Q: How does a nanobody grip a site where acidic loops, lysines, arginines and hydrophobic side chains lie close together? Covering the greasy parts should be favorable, but burying a charge without a partner is costly. The target is bacterial methylmalonyl-CoA epimerase.

The target sequence: MFNKFHHIGVAVKDMDAAIALYESMGAKLLARETSADGATDLAMLDLGGDLIEPISPISEDSPLAKFIEERGEGLHHVAFDVKNIDGVLADMKAQGFELIDEKSRPGFGGHLIAFIKPKSTMGTLWELVEDV

The starting nanobody (VHH): EVQLVESGGGLVQAGGSLRLSCAASGFTFGTYRMGWYRQAPGKQRVVVASISGKGSPYYANSVKGRFTISRDNAKNTVYLQMNSLKPEDTAVYYCARLDSEDYLYKISWGQGTQVTVSS

Modelled complex:
């Protein structure tokens, strides 16, 4: 069902500081962009072939800003690489997973993404990613 | 049921202007971030602008200074004023409601309205 691990997402208040911290440890910034919904500043860093995605809220009314206010900065989600993401979502729903996204949507770099409700995954926010 | 109905699209010459409207119903309009997205042929649907319930806007870099998003909470309507239009702005424009769920936005879409900018 999943091909491989894709990345971890980490919630941060200060994107510039987060990028600098990871770069000081040997990570390489691959890209930085605003999310497709306009709510989130995103960066992707490569550390030895493993990906780390700092995410920061653009506005204080965003859901990510609420996450940081209530839960603090830190681990936000884990992401898994898949093929045929809409097919995987349908299969997971048939198996009894509760989905946040029943259909994929545009994510970082124009790749397709979808989120699974943490209640179905022992409390961890799961993201599915299909590279396009 | 969430309903978002776009209007105001059409054919316009480069350098011209259009004003899009989105009539919203089936939810408490004033508390939700609303947005305009567009999808050009063969491209992914991407944000153009969004506006918080309190009226704070966001603009994609490609439209800053040319487009203005606004809302009228008494009329449950969100607007996109598009000035200095370019052929690159040709797309189907979608009204969107951004609903917070599990610390993420879940998006409800309108049916879309075509904007075509001729050179």
């Amino acid at each position: 069902m999943f091909n491989k691990f894709h990345h971890i997402g980490v919630a941060v208040k200060d994107m510039d500081a987060a990028i600098a911290l990871y770069e000081s440890m040997g990570a390489k910034l691959l890209a930085r962009e605003t999310s497709a919904d306009g709510a989130t500043d995103l960066a992707m860093l490569d550390l030895g072939g493993d990906l780390i995605e700092p995410i920061s809220p653009i506005s204080e009314d965003s859901p990510l800003a609420k996450f940081i206010e209530e839960r603090g900065e830190g681990l936000h989600h884990v992401a898994f690489d898949v093929k045929n993401i809409d097919g995987v979502l349908a299969d997971m729903k048939a198996q009894g997973f509760e989905l946040i996204d029943e259909k994929s949507r545009p994510g970082f770099g124009g790749h397709l993404i979808a989120f699974i409700k943490p209640k179905s995954t022992m409390g961890t926010l799961w993201e599915l990613v299909e590279d396009v | 049921e969430v309903q978002l109905v776009e209007s105001g699209g059409g054919l316009v010459q480069a350098g011209g202007s259009l004003r899009l409207s989105c009539a919203a119903s089936g939810f408490t309009f004033g508390t939700y971030r609303m947005g305009w997205y567009r999808q050009a042929p063969g491209k992914q649907r991407v944000v153009v602008a969004s506006i918080s319930g309190k009226g704070s806007p966001y603009y994609a870099n490609s439209v800053k200074g040319r487009f203005t998003i606004s809302r009228d909470n008494a009329k449950n309507t969100v607007y996109l004023q598009m000035n200095s239009l370019k052929p690159e702005d040709t797309a189907v424009y979608y009204c969107a409601r951004l609903d917070s769920e599990d610390y993420l936005y879940k998006i409800s879409w309108g049916q879309g309205t075509q904007v075509t900018v001729s050179s």

A: Comparing each mutant with the parent sequence, the best design so far, shows which side chains suit that mixture. All structures and outcomes here come from computation, and none from a laboratory measurement. Numbering is sequential along each chain, with no antibody scheme, and edits always refer to the binder.

Q: What does L98->I/Y105->Q do in CDR3?

A: Predicted binding is weaker, so the starting sequence stays. The edits shift an aliphatic branch point and replace a ring with an amide. Neither design can be placed reliably on the target, so contacts offer no explanation.

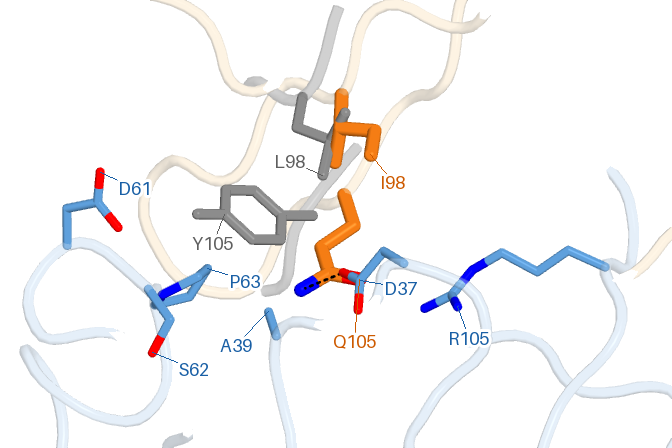
L98->I/Y105->Q near target D37, P63 and R105, with old side chains gray, new ones orange and target residues blue. The close-ups each come from a single predicted structure, whose polar contacts are dashed; the description keeps to bonds found in a majority of the models.

Q: And Y105->F alone?

A: Predicted binding is about the same, and the edit is not kept. With the hydroxyl removed, the ring has a defined place against target D37, A39, S62 and P63, but that brings no clear gain.

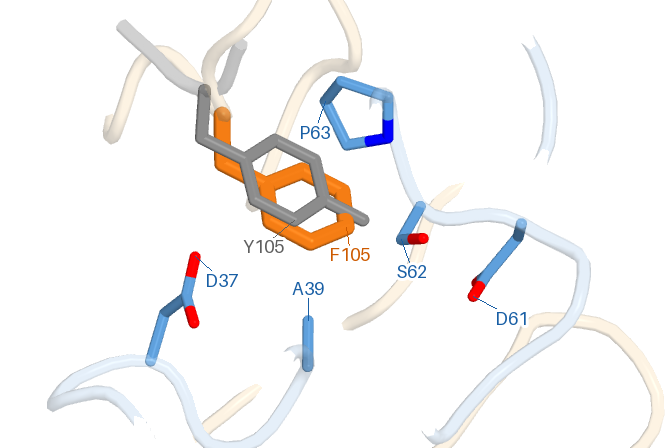
Y105->F beside target D37, A39, S62 and P63.

Q: What about R33->Y/Y103->G?

A: This mutant underperforms in silico. It removes a positive charge from CDR1 and a ring from CDR3. With no trustworthy arrangement before or after, the loss cannot be traced to either edit.

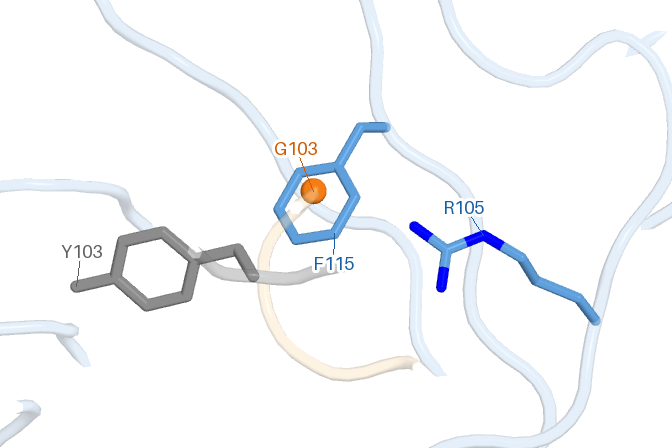
Y103->G near target R105 and F115, with the old binder laid onto the new pose.

Q: How does S100->I fare?

A: It is predicted to bind far more tightly and becomes the parent sequence. Where the serine version has no settled position, the new CDR3 isoleucine rests against target P63. Proline offers a nonpolar ring, and covering it with a branched hydrocarbon plausibly helps seat the whole loop.

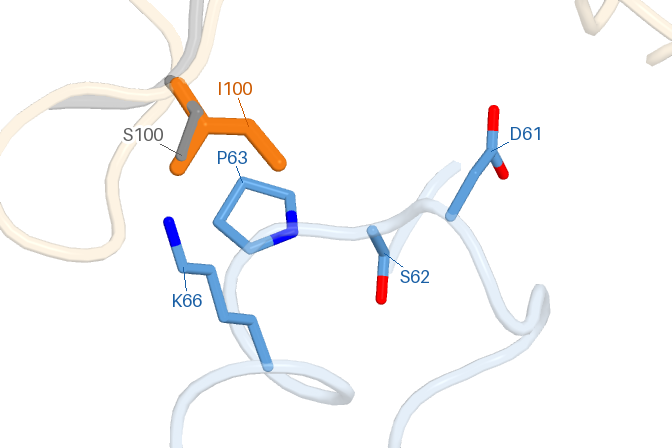
S100->I beside target D61, S62, P63 and K66.

Q: What happens with K54->R in CDR2?

A: The edit is expected to hurt, so lysine stays. Both residues are positive and neither holds a consistent contact with the target here, which leaves the difference unexplained.

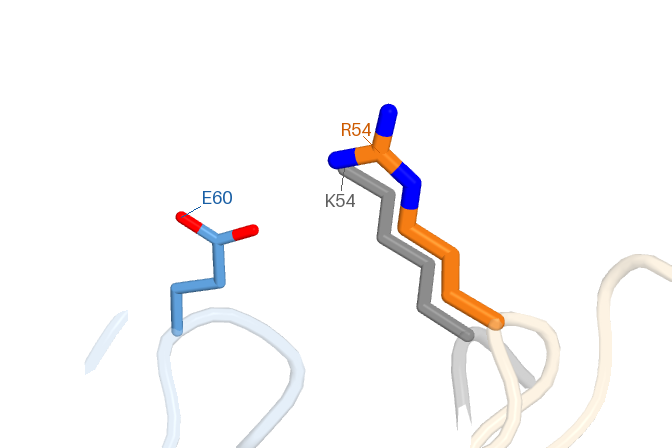
K54->R near target E60.

Q: And Y103->K/Y105->R?

A: Predicted binding is much weaker. In the parent sequence, binder Y103 lies against target K66, F67 and R71 and hydrogen-bonds to E70, while binder Y105 meets target D37, A39 and P63. The mutant has no dependable pose. Although acids sit near both positions, flexible cations apparently cannot replace the broad faces of these rings, at least together.

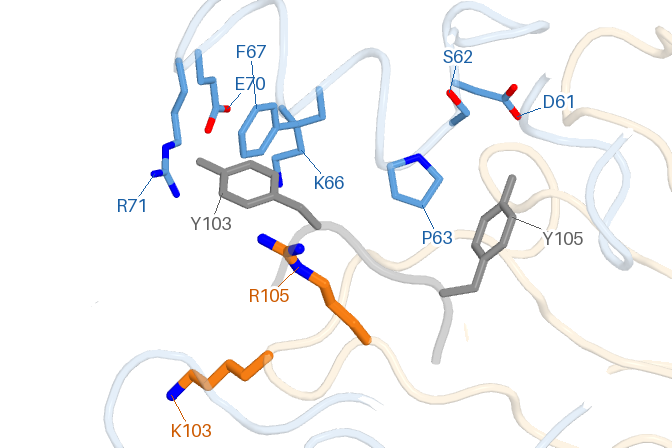
Y103->K/Y105->R laid onto the earlier pose, near target P63, K66, F67, E70 and R71.

Q: What does Y105->G do?

A: The mutant is predicted to bind far worse. Glycine leaves no side chain to cover target D37, A39 and P63, and the binder's placement becomes uncertain. This single edit shows that position 105 matters, probably through packing, though a floppier backbone may contribute.

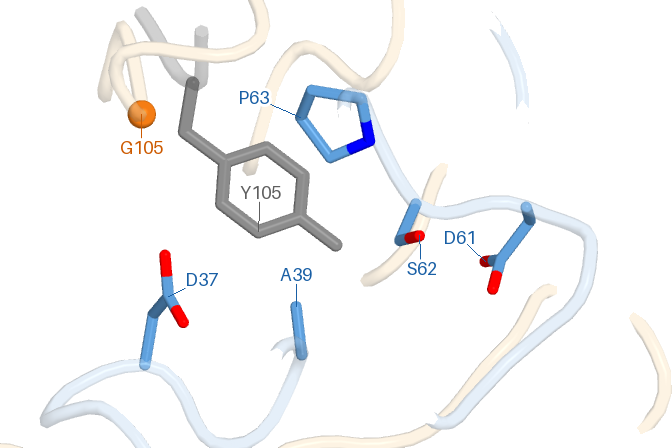
Y105->G laid onto the earlier pose, beside target D37, A39 and P63.

Q: How about R33->H/S52->D?

A: That pair is expected to hurt badly. Binder R33 forms a salt bridge with target D61, which binder S52 just grazes, and after the edits no reliable pose remains. Histidine is shorter and mostly neutral, while aspartate brings a negative charge close to that acid. Lost attraction, new repulsion or both could be responsible.

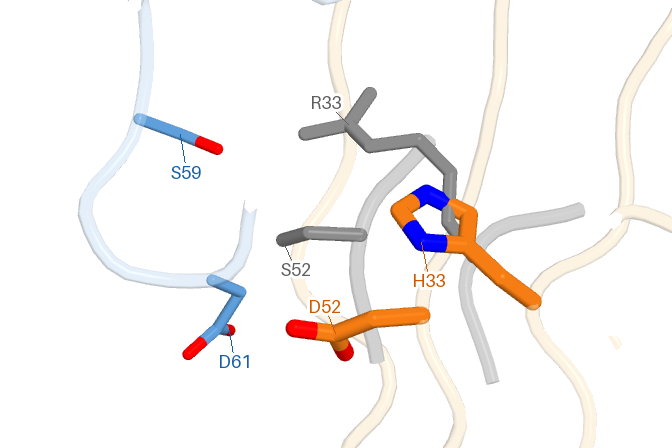
R33->H/S52->D near target S59 and D61.

Q: What comes of I100->W/Y105->I?

A: It underperforms by a wide margin in silico. Binder I100 and Y105 both touch target P63, with the tyrosine also reaching D37 and A39, whereas the mutant cannot be placed with confidence. The pair is still one aromatic and one aliphatic residue, which suggests that shape at each position matters beyond overall greasiness.

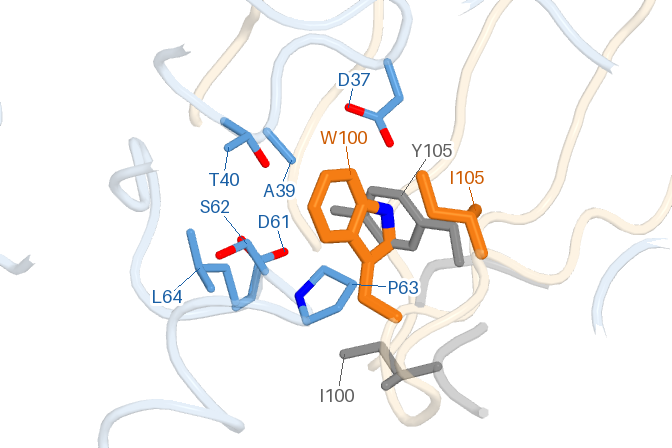
I100->W/Y105->I laid onto the earlier pose, near target D37, A39, P63 and L64.

Q: And R33->N/Y58->F?

A: This mutant is predicted to bind more weakly. Asparagine only brushes target D61, where arginine makes a salt bridge. In CDR2, Y58 lies along target T34, D37 and G38, but phenylalanine merely skims target I58. Both positions lose contact, so their shares of the cost cannot be separated.

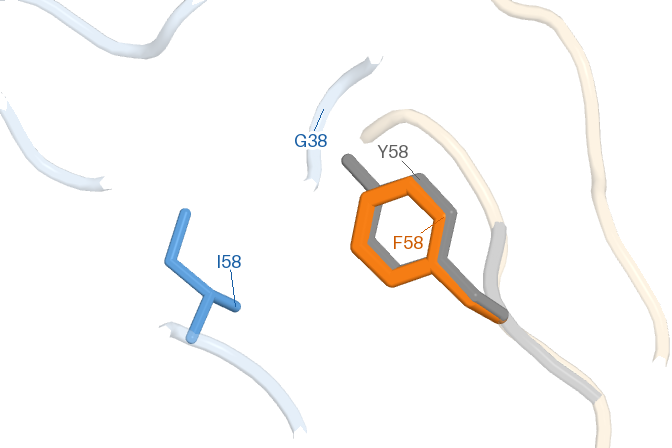
Y58->F near target G38 and I58, with the old binder laid onto the new pose.

Q: What is the effect of Y105->K?

A: Predicted binding is far weaker. The ring's contacts with target D37, A39 and P63 give way to an uncertain pose. Lysine could in principle pair with that aspartate, but the patch seems to favor a flat surface over a complementary charge.

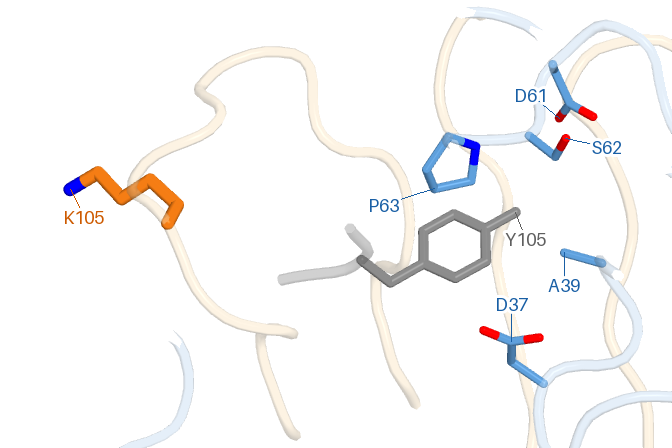
Y105->K laid onto the earlier pose, beside target D37, A39, D61 and P63.

Q: How does I100->Y/L104->V compare?

A: It is predicted to bind worse and is set aside. The tyrosine keeps contact with target P63 and adds K66. Binder L104 touches a hydrophobic cluster, the target's own I100, F115 and L125, and the shorter valine no longer reaches L125.

Elsewhere, the backbone of binder Y105 gains a hydrogen bond to target R105 and binder K106 meets target I100, while binder Q44 leaves target P106. These mixed changes do not clearly explain the result or single out either edit.

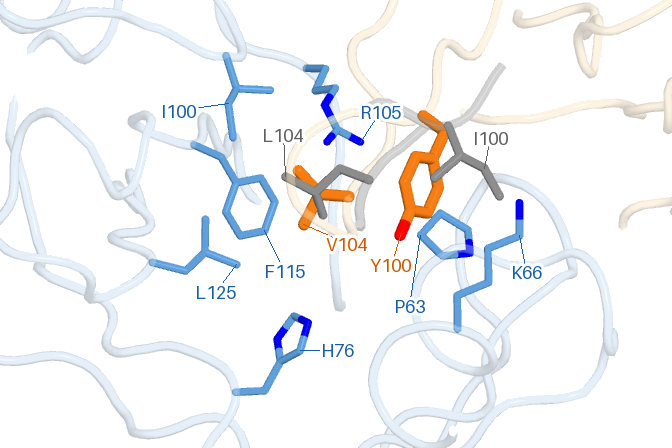
I100->Y/L104->V among target P63, K66, I100, F115 and L125.

Q: What about D102->T?

A: The edit is expected to hurt a great deal. Binder D102 sits against target I100 and forms a salt bridge with target K117. Neutral threonine cannot supply that charge pairing, a likely reason why the mutant lacks a well-defined pose.

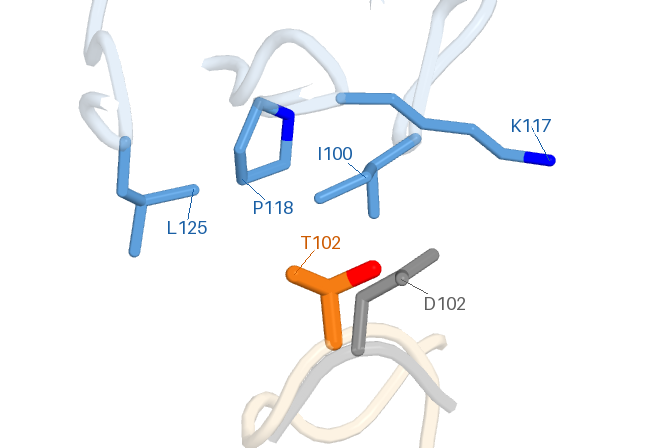
D102->T near target I100, K117, P118 and L125.

Q: And Y105->W?

A: Predicted binding is much stronger, and this mutant becomes the parent sequence. Tyrosine lies against target D37, A39 and P63, while tryptophan covers target S62 and P63 and hydrogen-bonds to D37. Its indole combines a broad face with an NH donor, which plausibly suits a proline next to an acid.

Other contacts appear too. Binder Y58 now touches target A36 and hydrogen-bonds to its backbone, and binder I100 reaches target K66.

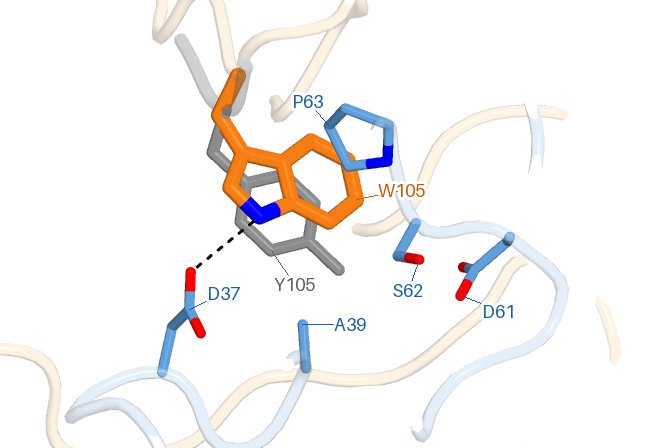
Y105->W beside target D37, A39, S62 and P63.

Q: What does L104->V/W105->F do?

A: It outperforms the parent sequence in silico, and both edits are carried forward. Valine keeps target I100 and F115 but gives up L125. Phenylalanine loses the hydrogen bond to target D37 and settles against D37, A39 and P63, while its backbone hydrogen-bonds to target R105.

Binder R33 gains a hydrogen bond to the backbone of target D37, and framework Y37 takes over from Q44 against target P106. On the other hand, binder Y58 loses its hold on target A36, and binder R45 comes close to the like charge of target K103.

The backbone bond to target R105 appears in both mutants containing V104, so the smaller residue may let the loop sit differently. Still, the other V104 mutant underperforms, and Y105->F changes little in the starting sequence, so the predicted gain belongs to the pair in this context.

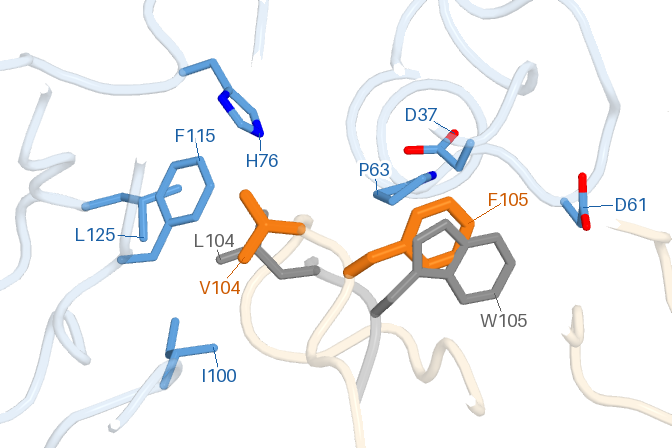
L104->V/W105->F among target D37, P63, I100, F115 and L125.

Q: How does I107->D fare?

A: The mutant is predicted to bind much more weakly. Binder I107 leans on target R105, and with aspartate the pose is no longer dependable. An acid near arginine sounds attractive, but arginine also offers a hydrocarbon stem and a flat face. Isoleucine may use those surfaces, while a short carboxylate may shed water without finding a good salt bridge.

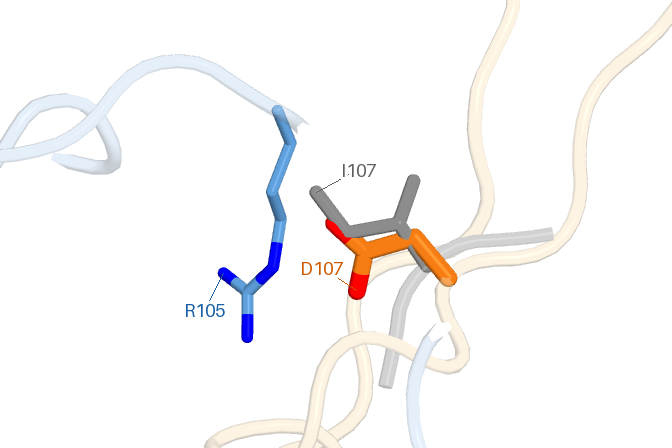
I107->D laid onto the earlier pose, beside target R105.

Q: And K106->L?

A: Predicted binding is far weaker, so lysine stays. Both side chains touch target I100, and the mutant even loses the close approach between binder R45 and target K103. The contacts do not account for this result.

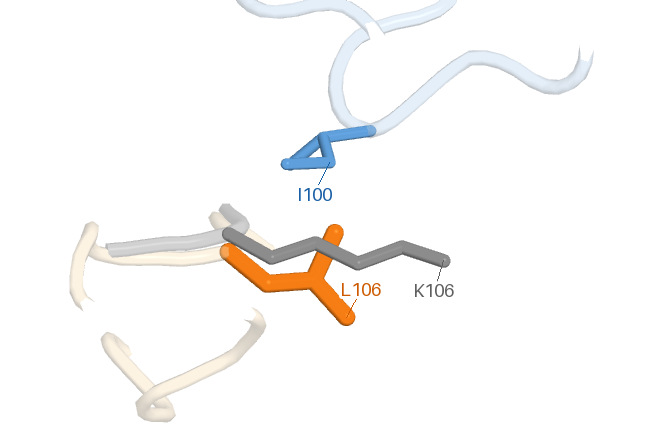
K106->L beside target I100.

Q: Which design comes out best overall?

A: The one carrying S100->I/L104->V/Y105->F. It is predicted to bind far better than the start, with a confidently modelled interface.

Its sequence: EVQLVESGGGLVQAGGSLRLSCAASGFTFGTYRMGWYRQAPGKQRVVVASISGKGSPYYANSVKGRFTISRDNAKNTVYLQMNSLKPEDTAVYYCARLDIEDYVFKISWGQGTQVTVSS

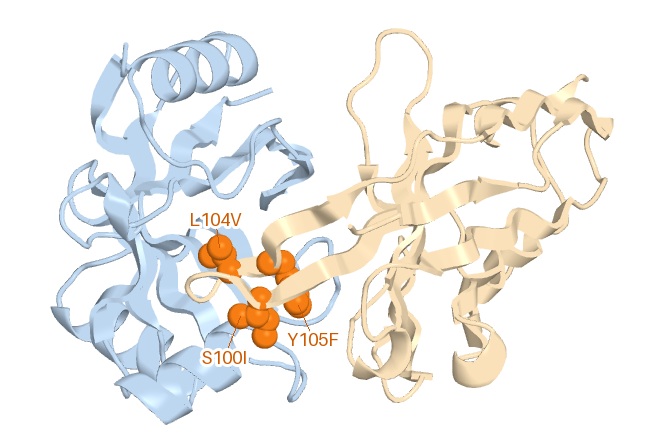
The whole final complex, with the target pale blue, the binder pale orange and side chains that differ from the start as orange spheres.

Q: What does this target want from a binder?

A: The predictions favor a CDR3 that fits nonpolar side chains between the target's charges. That means isoleucine at binder position 100 against target P63, and an aromatic ring at 105 between target D37 and P63. Tryptophan does well there alongside binder L104, and phenylalanine does better alongside V104, which faces target I100 and F115. Binder Y103 lies along the target helix bearing K66, F67, E70 and R71, and binder I107 supplies a hydrophobic contact with target R105.

Around that core, they favor keeping binder R33 paired with target D61, and binder Y58 on the target loop around D37. Binder D102 is worth keeping too, although in the final model it touches target I100 and P118 while binder E101 makes the salt bridge to target K117. Lysine is preferred over the alternatives tried at binder 106 and 54, the latter pairing with target E60 in the final model.

They disfavor glycine or lysine at binder 105, an acid at 107 and threonine at 102. Mutants that replace binder R33 or Y103, or put a large ring at 100, also underperform, though always with a second edit present. Above all, the predictions argue against trading a well-fitted nonpolar contact for a charge merely because an opposite charge lies nearby.